# Reading side-chain replacements in a nanobody against a DoxX family protein

The target is a bacterial protein of the DoxX family, and the sequence used may cover only one domain of it.

Target sequence: MNAPKLSGSTLQNLGLLVLRVGVGSSMFLNHGLGKLLAGPEKWEKVGGAMEMVGISFLPLFWGFMAAFAESIGSLMLVLGLKTRLAAFLLACTMVMAALTHLNLPPEEARAGWSGASHALEFLSVSVALICLGGGAWGLDRKG

Starting nanobody: DVQLQASGGGSVQAGGSLRLSCVASQNVPYPFYTGWYRQVPGSQRERVALIYAGTPEYAGSVEGRFTISRDNAKNSIYLQMNNLKPEDSAVYYCRAYNFGDYWGQGTQVTVSS

Predicted starting complex, target first:
Amino acid sequence: MNAPKLSGSTLQNLGLLVLRVGVGSSMFLNHGLGKLLAGPEKWEKVGGAMEMVGISFLPLFWGFMAAFAESIGSLMLVLGLKTRLAAFLLACTMVMAALTHLNLPPEEARAGWSGASHALEFLSVSVALICLGGGAWGLDRKG
Amino acid sequence: DVQLQASGGGSVQAGGSLRLSCVASQNVPYPFYTGWYRQVPGSQRERVALIYAGTPEYAGSVEGRFTISRDNAKNSIYLQMNNLKPEDSAVYYCRAYNFGDYWGQGTQVTVSS
Repeated sequence: MNAPKLSGSTLQNLGLLVLRVGVGSSMFLNHGLGKLLAGPEKWEKVGGAMEMVGISFLPLFWGFMAAFAESIGSLMLVLGLKTRLAAFLLACTMVMAALTHLNLPPEEARAGWSGASHALEFLSVSVALICLGGGAWGLDRKG
Repeated sequence: DVQLQASGGGSVQAGGSLRLSCVASQNVPYPFYTGWYRQVPGSQRERVALIYAGTPEYAGSVEGRFTISRDNAKNSIYLQMNNLKPEDSAVYYCRAYNFGDYWGQGTQVTVSS
């Protein structure tokens, strides 16, 4: 017993770290930061997507929550801080993002499963993190 | 069945303004993808303005002159057309897409020089 083995929990913690850092940094840099900095006028427009599910009130609030989830929530994911909450918020925004692509005329380049694919991929990772948590290598330290 | 009723077309001189309206016939399906298209006889219908997920988009030829807006309480969309040019003359159609494709009947816009 002269060399340490990589335990199953060690590999699981590494896998969760890779998922959080990969998804969180990509979401923050490519989506969240710009949306957060764009301000209330953009947030109101983004929040208008809630009309697809019959919610027409408070579009400013819904847009801000999307911007928050994709920016601050993504950073929380990277750090492993309240990972399940951050993942839940991201999952909600990714459901809405996927629906915006699925509810487009087929001639649109952004339409259909192909257009929704990035949102569905982020949704899948977010759901996995809701179920699994952030692991031991994050600020939550609860796994 | 969603029916779209387009109105507001007419004749104006170049430099003038018109406001097109499109009213959906029922209060249940909200239009998520909605906009205005125009067609000159013998040409393909072209997209002029679109609201998609709350974000307006415009064709380059009308940007800065046309403004699309939506009034959810009246289940209506509008196209404010300013500084009209003779090349803007066409039949204008409103469209809504919400898991189904819906078109208005068209309204003629004629801009004389």

The site combines two helical patches of the target, spanning K42 to M52 and L99 to L102, with a loop running from N103 to R110. The nanobody starts with Y30 and F32 against the helices and with Y33, Y52, Y97 and F99 along the loop, while its arginines pair with target glutamates. Numbering is sequential along each chain and follows no antibody scheme.

Nothing here is measured in a lab: both the structures and the effects on binding are computed predictions. Each variant is built on the current lead, meaning the best design so far, and compared with it. Replacements are always in the nanobody.

## Variant 1: P56->D/F99->T

P56 in CDR2 has no steady target contact. F99 in CDR3 rests on target N103 and hydrogen-bonds to it through its own backbone.

The pair ranks about level with the starting design, which stays the lead. D56 forms a salt bridge with target K45, but T99 loses touch, as do binder N98 with target N103 and binder F32 with target A49. The gain and the losses may cancel.

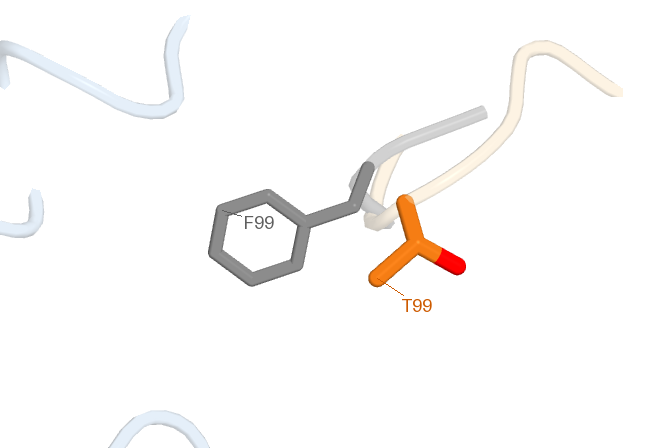
F99->T, with the old binder laid onto the new pose and no target residue near enough to draw; close-ups show old side chains in gray, new ones in orange and target residues in blue. These views use one predicted model apiece and draw its polar contacts as dashes; only those that persist from model to model count as bonds in the text.

## Variant 2: F99->W

Here F99, whose partner is target N103, changes alone to a larger aromatic.

The modelled interface improves, and this becomes the current lead. W99 keeps the packing and backbone hydrogen bond with N103 and also reaches target L99 and L102. The broader indole probably covers nonpolar surface that phenylalanine leaves exposed.

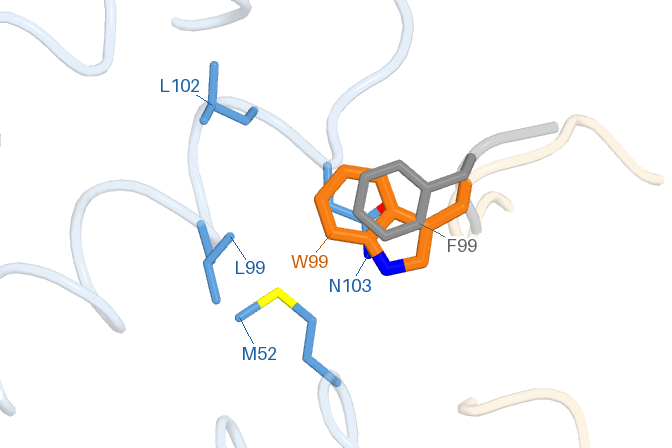
F99->W with target M52, L99, L102 and N103.

## Variant 3: Y97->M

In the current lead, Y97 of CDR3 lies along target N103, L104 and P105.

Computed binding goes down sharply. M97 still touches L104 and P105, though no longer N103. A flexible chain is probably a poor substitute for a flat, rigid ring on this proline-rich loop.

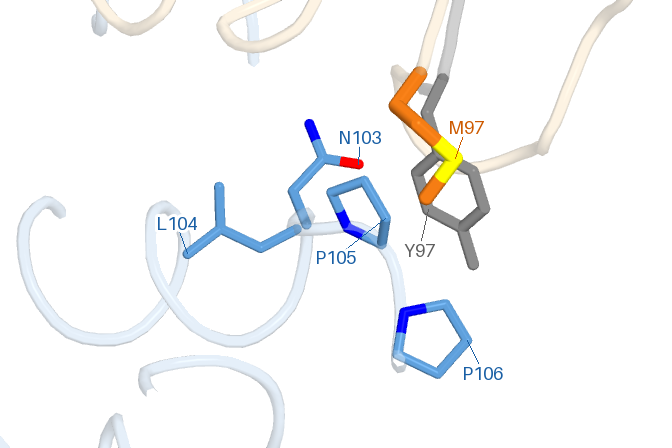
Y97->M beside target N103, L104, P105 and P106.

## Variant 4: F32->N

F32 in CDR1 sits against target M52 and T100.

The ranking hardly moves, so the lead keeps F32. N32 holds on to M52 and lets go of T100. Since a small polar residue does about as well, the phenyl ring seems to contribute little here.

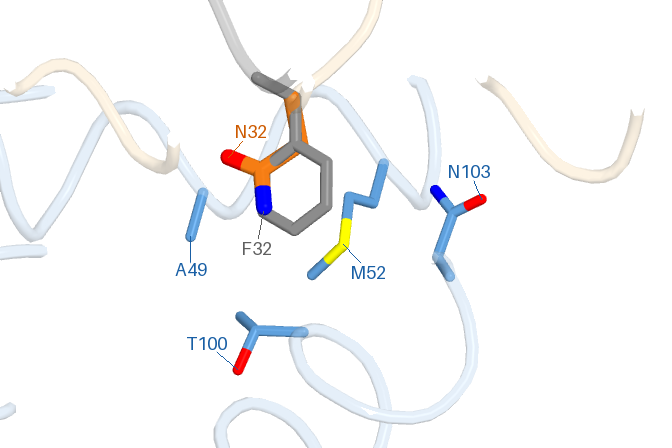
F32->N with target A49, M52, T100 and N103.

## Variant 5: F32->N/Y97->M

This combines the previous two replacements, removing the ring on target M52 and T100 and the ring on target N103, L104 and P105.

The calculation strongly disfavors it. N32 touches only M52, M97 only L104 and P105, and binder N98 loses its hydrogen bond to N103. The single replacements point to Y97->M as the main cost.

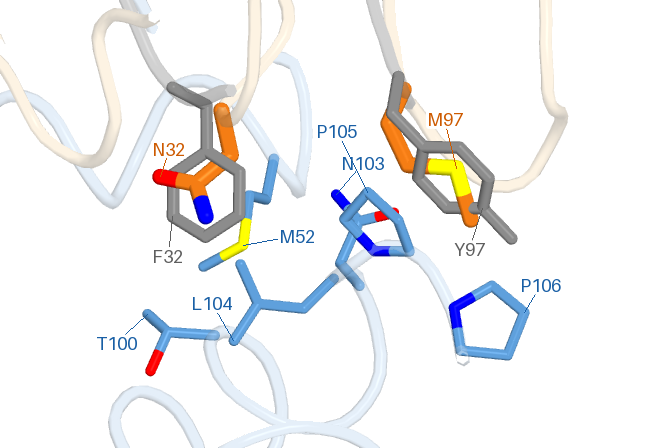
F32->N/Y97->M with target M52, T100 and N103 through P106.

## Variant 6: P31->T/Y52->F/N98->V

P31 in CDR1 has no steady partner. Y52 in CDR2 hydrogen-bonds to the backbone of target T100 and packs against T100, L104 and R110. N98 in CDR3 hydrogen-bonds to target N103.

This variant ranks lower. T31 reaches target E51, but F52 loses the hydrogen bond and R110, and V98 only grazes N103. Binder W99 gains a hydrogen bond to the target M52 backbone while leaving L102. Removing the polar groups at 52 and 98 is a plausible cost, although their shares cannot be separated.

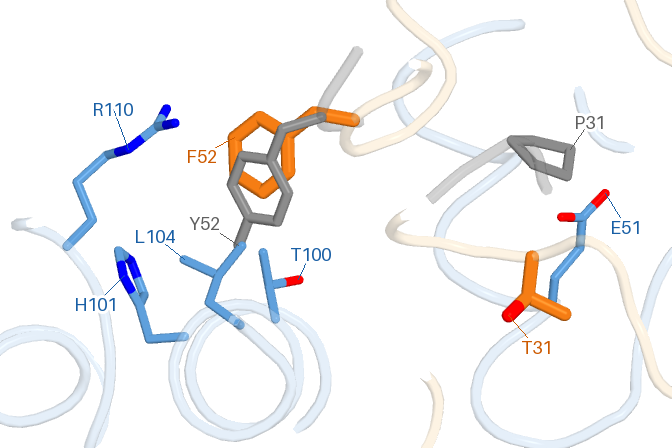
Y52->F and P31->T with target E51, T100, H101, L104 and R110.

## Variant 7: N98->Y

N98, with its hydrogen bond to target N103, now changes alone.

The modelled interface deteriorates. Y98 instead hydrogen-bonds to the backbone of target E51 and leans on M52, while binder W99 again loses target L102. The bulky ring may disturb how its neighbor sits, at a cost the new contacts do not repay.

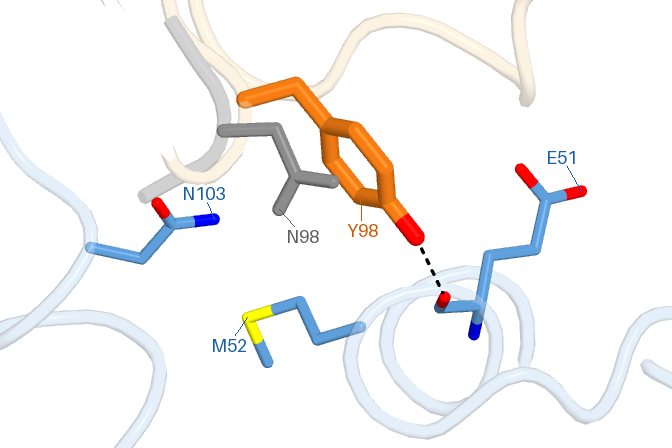
N98->Y with target E51, M52 and N103.

## Variant 8: Y33->E/E57->D

Y33 in CDR1 covers target L104, P105 and E108 and hydrogen-bonds to E108. E57 in CDR2 has no steady contact.

Computed binding goes down. E33 retains only the P105 packing and puts a negative charge close to E108, while D57 still has no partner. Repulsion and lost packing at 33 are the likely causes, though that replacement is not isolated.

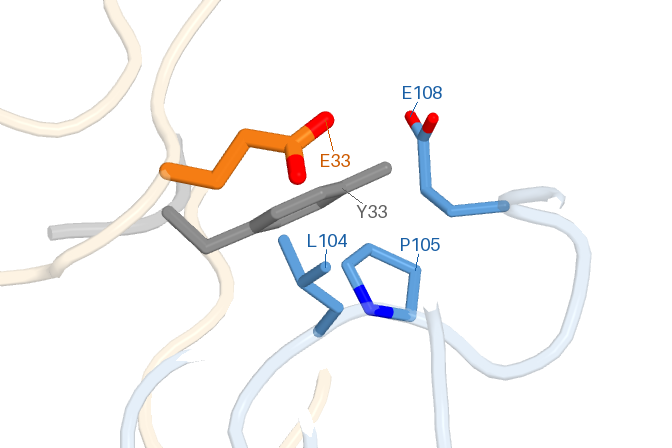
Y33->E with target L104, P105 and E108.

## Variant 9: F32->T/N98->Y/W99->T

F32 touches target M52 and T100, N98 bonds to target N103, and W99 spans target L99, L102 and N103.

The result ranks far lower. None of the new residues holds a steady contact, and the nanobody shifts, bringing its Y30 onto target G48 and its P31 onto target M52. Giving up the grip around N103 probably lets it slide.

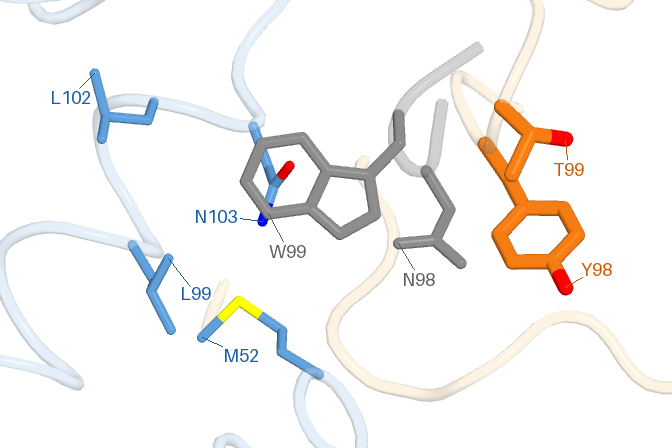
W99->T and N98->Y with target M52, L99, L102 and N103.

## Variant 10: Y33->D/Y52->P/Y97->F

These tyrosines all meet target L104. Y33 also touches target P105 and E108, Y52 touches T100 and R110, and Y97 touches N103 and P105.

The calculation disfavors this heavily and finds no reliable pose, so new contacts cannot be read. An acid near E108 and a proline in CDR2 are both chemically suspect. The milder Y97->F cannot be judged in such company.

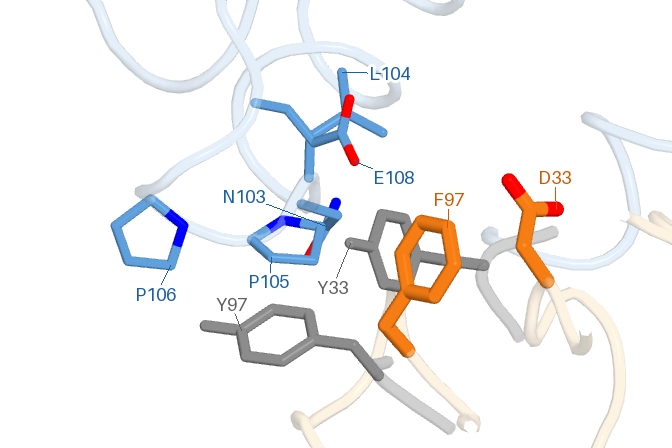
Y97->F and Y33->D with target N103 through P106 and E108.

## Variant 11: P31->F

P31 makes no lasting contact with the target in the current lead.

Computed binding is essentially unchanged, and the lead stays as it is. F31 finds no steady partner either, which suggests that the added ring has nothing to cover in this pose.

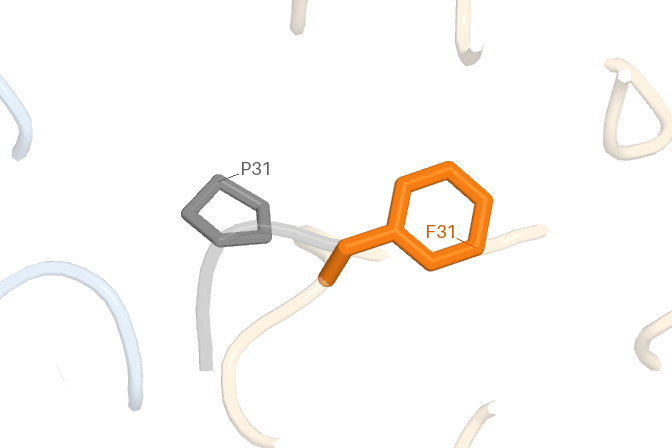
P31->F, with the old binder laid onto the new pose and no target residue within drawing range.

## Variant 12: F32->Y/Y97->H

F32 rests on target M52 and T100, and Y97 on target N103, L104 and P105.

The variant roughly ties with the lead and does not replace it. Y32 touches target A49 and M52, H97 touches L104 and P105, and binder W99 gains a hydrogen bond to the M52 backbone. H97 loses N103 just as M97 does, so that contact alone cannot explain methionine's penalty. Keeping a ring may be what matters, though the other changes could be compensating.

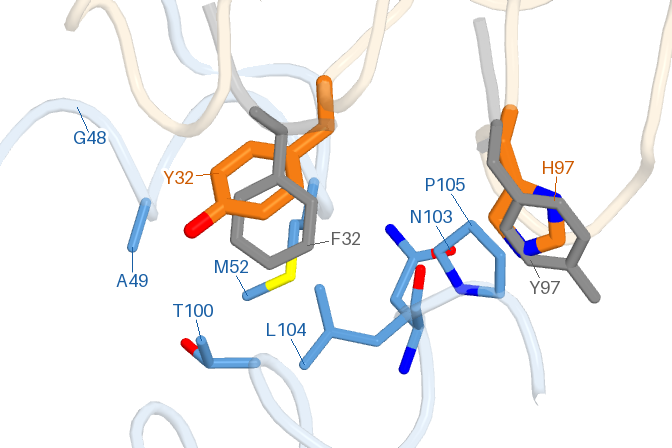
F32->Y/Y97->H with target G48, A49, M52, T100 and N103 through P105.

## Variant 13: F32->I/R95->F/W99->H

F32 contacts target M52 and T100, and W99 contacts target L99, L102 and N103. R95 in CDR3 lies against target P105 and forms a salt bridge with E107.

Computed binding drops steeply, and the model cannot place the nanobody with confidence. Losing a charge pair and the large indole together could account for this, but no single replacement can be blamed.

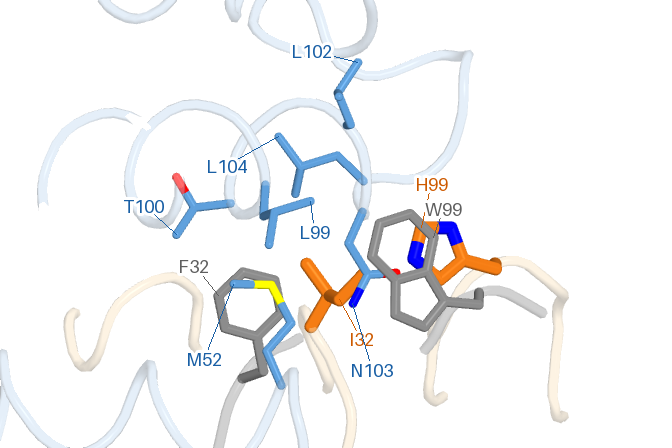
F32->I and W99->H, laid onto the earlier design's pose, with target M52, L99, T100 and L102 through L104.

## Variant 14: Y33->F/Y52->W/A53->Q

Y33 packs against target L104, P105 and E108, with a hydrogen bond to E108. Y52 bonds to the target T100 backbone and touches T100, L104 and R110. A53 in CDR2 has no steady contact.

This set is favored by the calculation, and all three replacements enter the lead. F33 keeps its packing without the hydrogen bond. W52 preserves the tyrosine's contacts and adds target H101, Q53 hydrogen-bonds to T100, and binder W99 bonds to the target M52 backbone.

Unlike phenylalanine, tryptophan offers a hydrogen-bond donor along with a larger surface, which may suit position 52. The credit nevertheless belongs to the set.

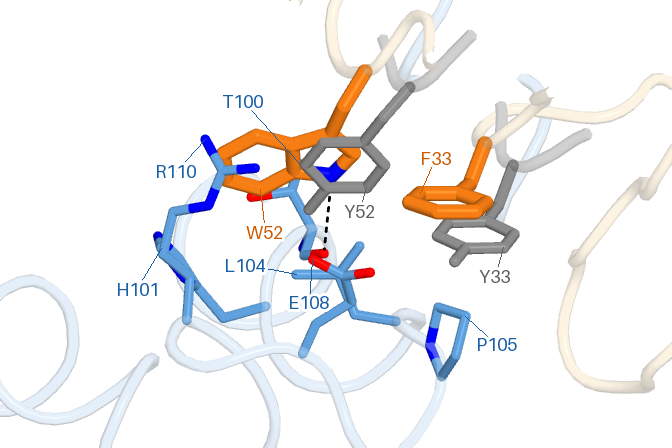
Y52->W and Y33->F with target T100, H101, L104, P105, E108 and R110.

## Variant 15: P31->F/F32->N

In the new lead, P31 still lacks a partner, and F32 touches target A49, M52 and T100.

The pair ranks higher and is carried forward. N32 hydrogen-bonds to the backbones of target T100 and N103 and packs against N103, while F31 has no steady contact. Binder Y30 spreads onto target A49 and M52, and W99 gives up its bond to M52.

Each replacement alone was neutral in the earlier lead. Removing proline may let CDR1 settle differently, or the changes from variant 14 may prepare the site for asparagine.

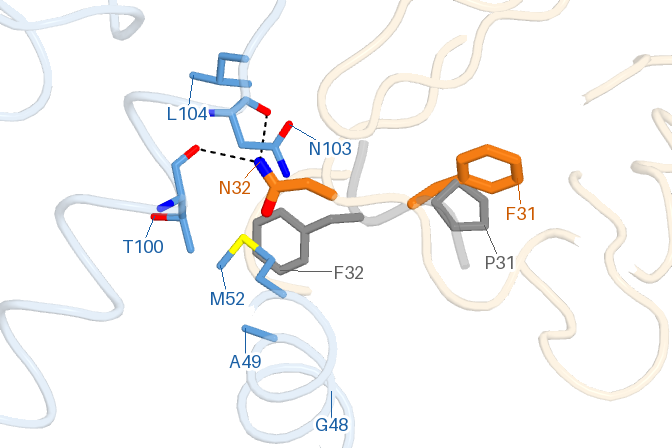
F32->N and P31->F with target G48, A49, M52, T100, N103 and L104.

## Variant 16: Y30->F/L50->E/Y97->N

Y30 in CDR1 now covers target G48, A49, E51 and M52. L50 in CDR2 only brushes target E108 and R110, and Y97 runs along target N103 through P106.

The modelled interface deteriorates badly, with no dependable pose. Losing the ring at 97 fits the methionine result, and E50 could repel target E108, but both explanations remain guesses.

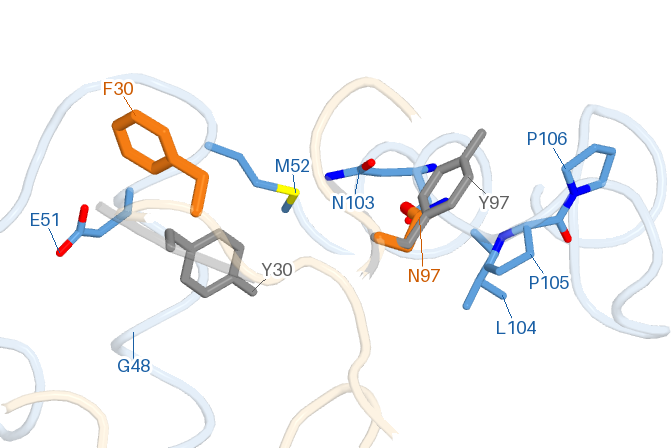
Y97->N and Y30->F, laid onto the earlier design's pose, with target G48, E51, M52 and N103 through P106.

## Variant 17: N32->F/F33->H/W52->Y

N32 bonds to the target backbone at T100 and N103, and F33 covers target L104, P105 and E108. W52 bonds to the T100 backbone and touches target T100, H101, L104 and R110.

Computed binding goes down. F32 returns to target A49, M52 and T100 without the hydrogen bonds. H33 touches P105 and bonds to E108 but loses L104, the only partner Y52 retains. Binder Y30 leaves A49 and M52, and Q53 releases T100. The contacts around T100 appear to depend on one another.

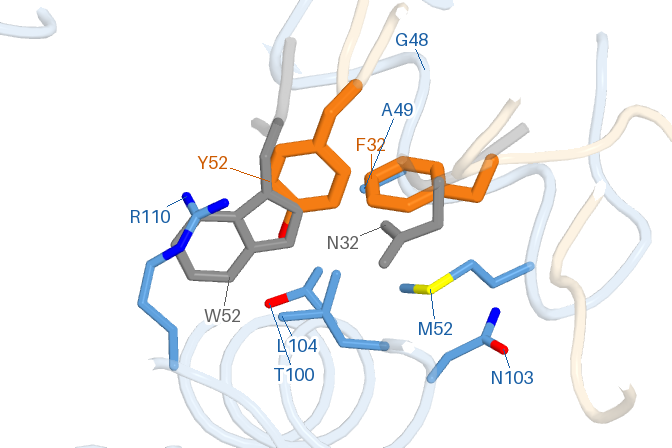
N32->F and W52->Y with target G48, A49, M52, T100, N103, L104 and R110.

## Variant 18: Y30->D/R95->W/Y97->H

Y30 lies on target G48, A49, E51 and M52. R95 touches target P105 and pairs with E107, and Y97 follows target N103 through P106.

This variant ranks lower. D30 has no steady contact, W95 keeps P105 without the salt bridge, and H97 touches L104 and P105 and bonds to the N103 backbone. The pose shifts: binder P29 meets target E51, F31 meets G48 and A49, and N32 loses its hold on T100 and N103. Since histidine at 97 was tolerated in variant 12, the replacements at 30 and 95 are the likelier costs.

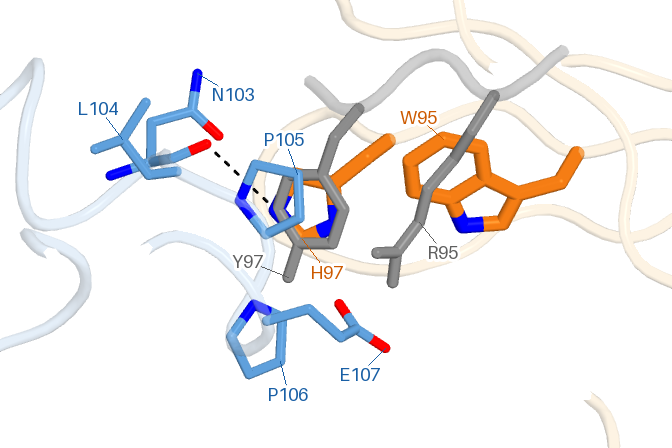
Y97->H and R95->W with target N103 through E107.

## What the predictions favor

The best design is variant 15, which carries P31->F/F32->N/Y33->F/Y52->W/A53->Q/F99->W. It ranks far higher than the start, and its predicted interface is moderately confident.

Final nanobody: DVQLQASGGGSVQAGGSLRLSCVASQNVPYFNFTGWYRQVPGSQRERVALIWQGTPEYAGSVEGRFTISRDNAKNSIYLQMNNLKPEDSAVYYCRAYNWGDYWGQGTQVTVSS

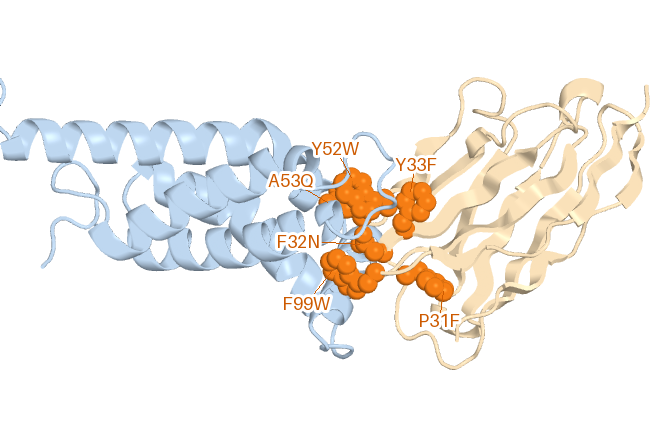
The whole final complex, with the target in pale blue, the binder in pale orange and side chains that differ from the start as orange spheres.

The predictions favor aromatic cover across this site. The clearest evidence is for binder W99 on target L99, L102 and N103, and for a ring at binder position 97 along the target loop. With less direct support, binder Y30 covers the helix around target M52, F33 lies on L104 and P105, and W52 reaches from T100 to R110.

Polar groups complete the fit. Binder N32, in its final surroundings, bonds to the target backbone at T100 and N103, with Q53 bonding to T100, N98 to N103 and T55 to K42. Binder R47, R95 and E57 pair with target E108, E107 and R110 respectively.

The predictions argue against methionine at binder position 97 and a bulky ring at 98. From combined replacements, they also caution against acids near target E108, losing the hydrogen-bond donor at binder position 52, and removing R95.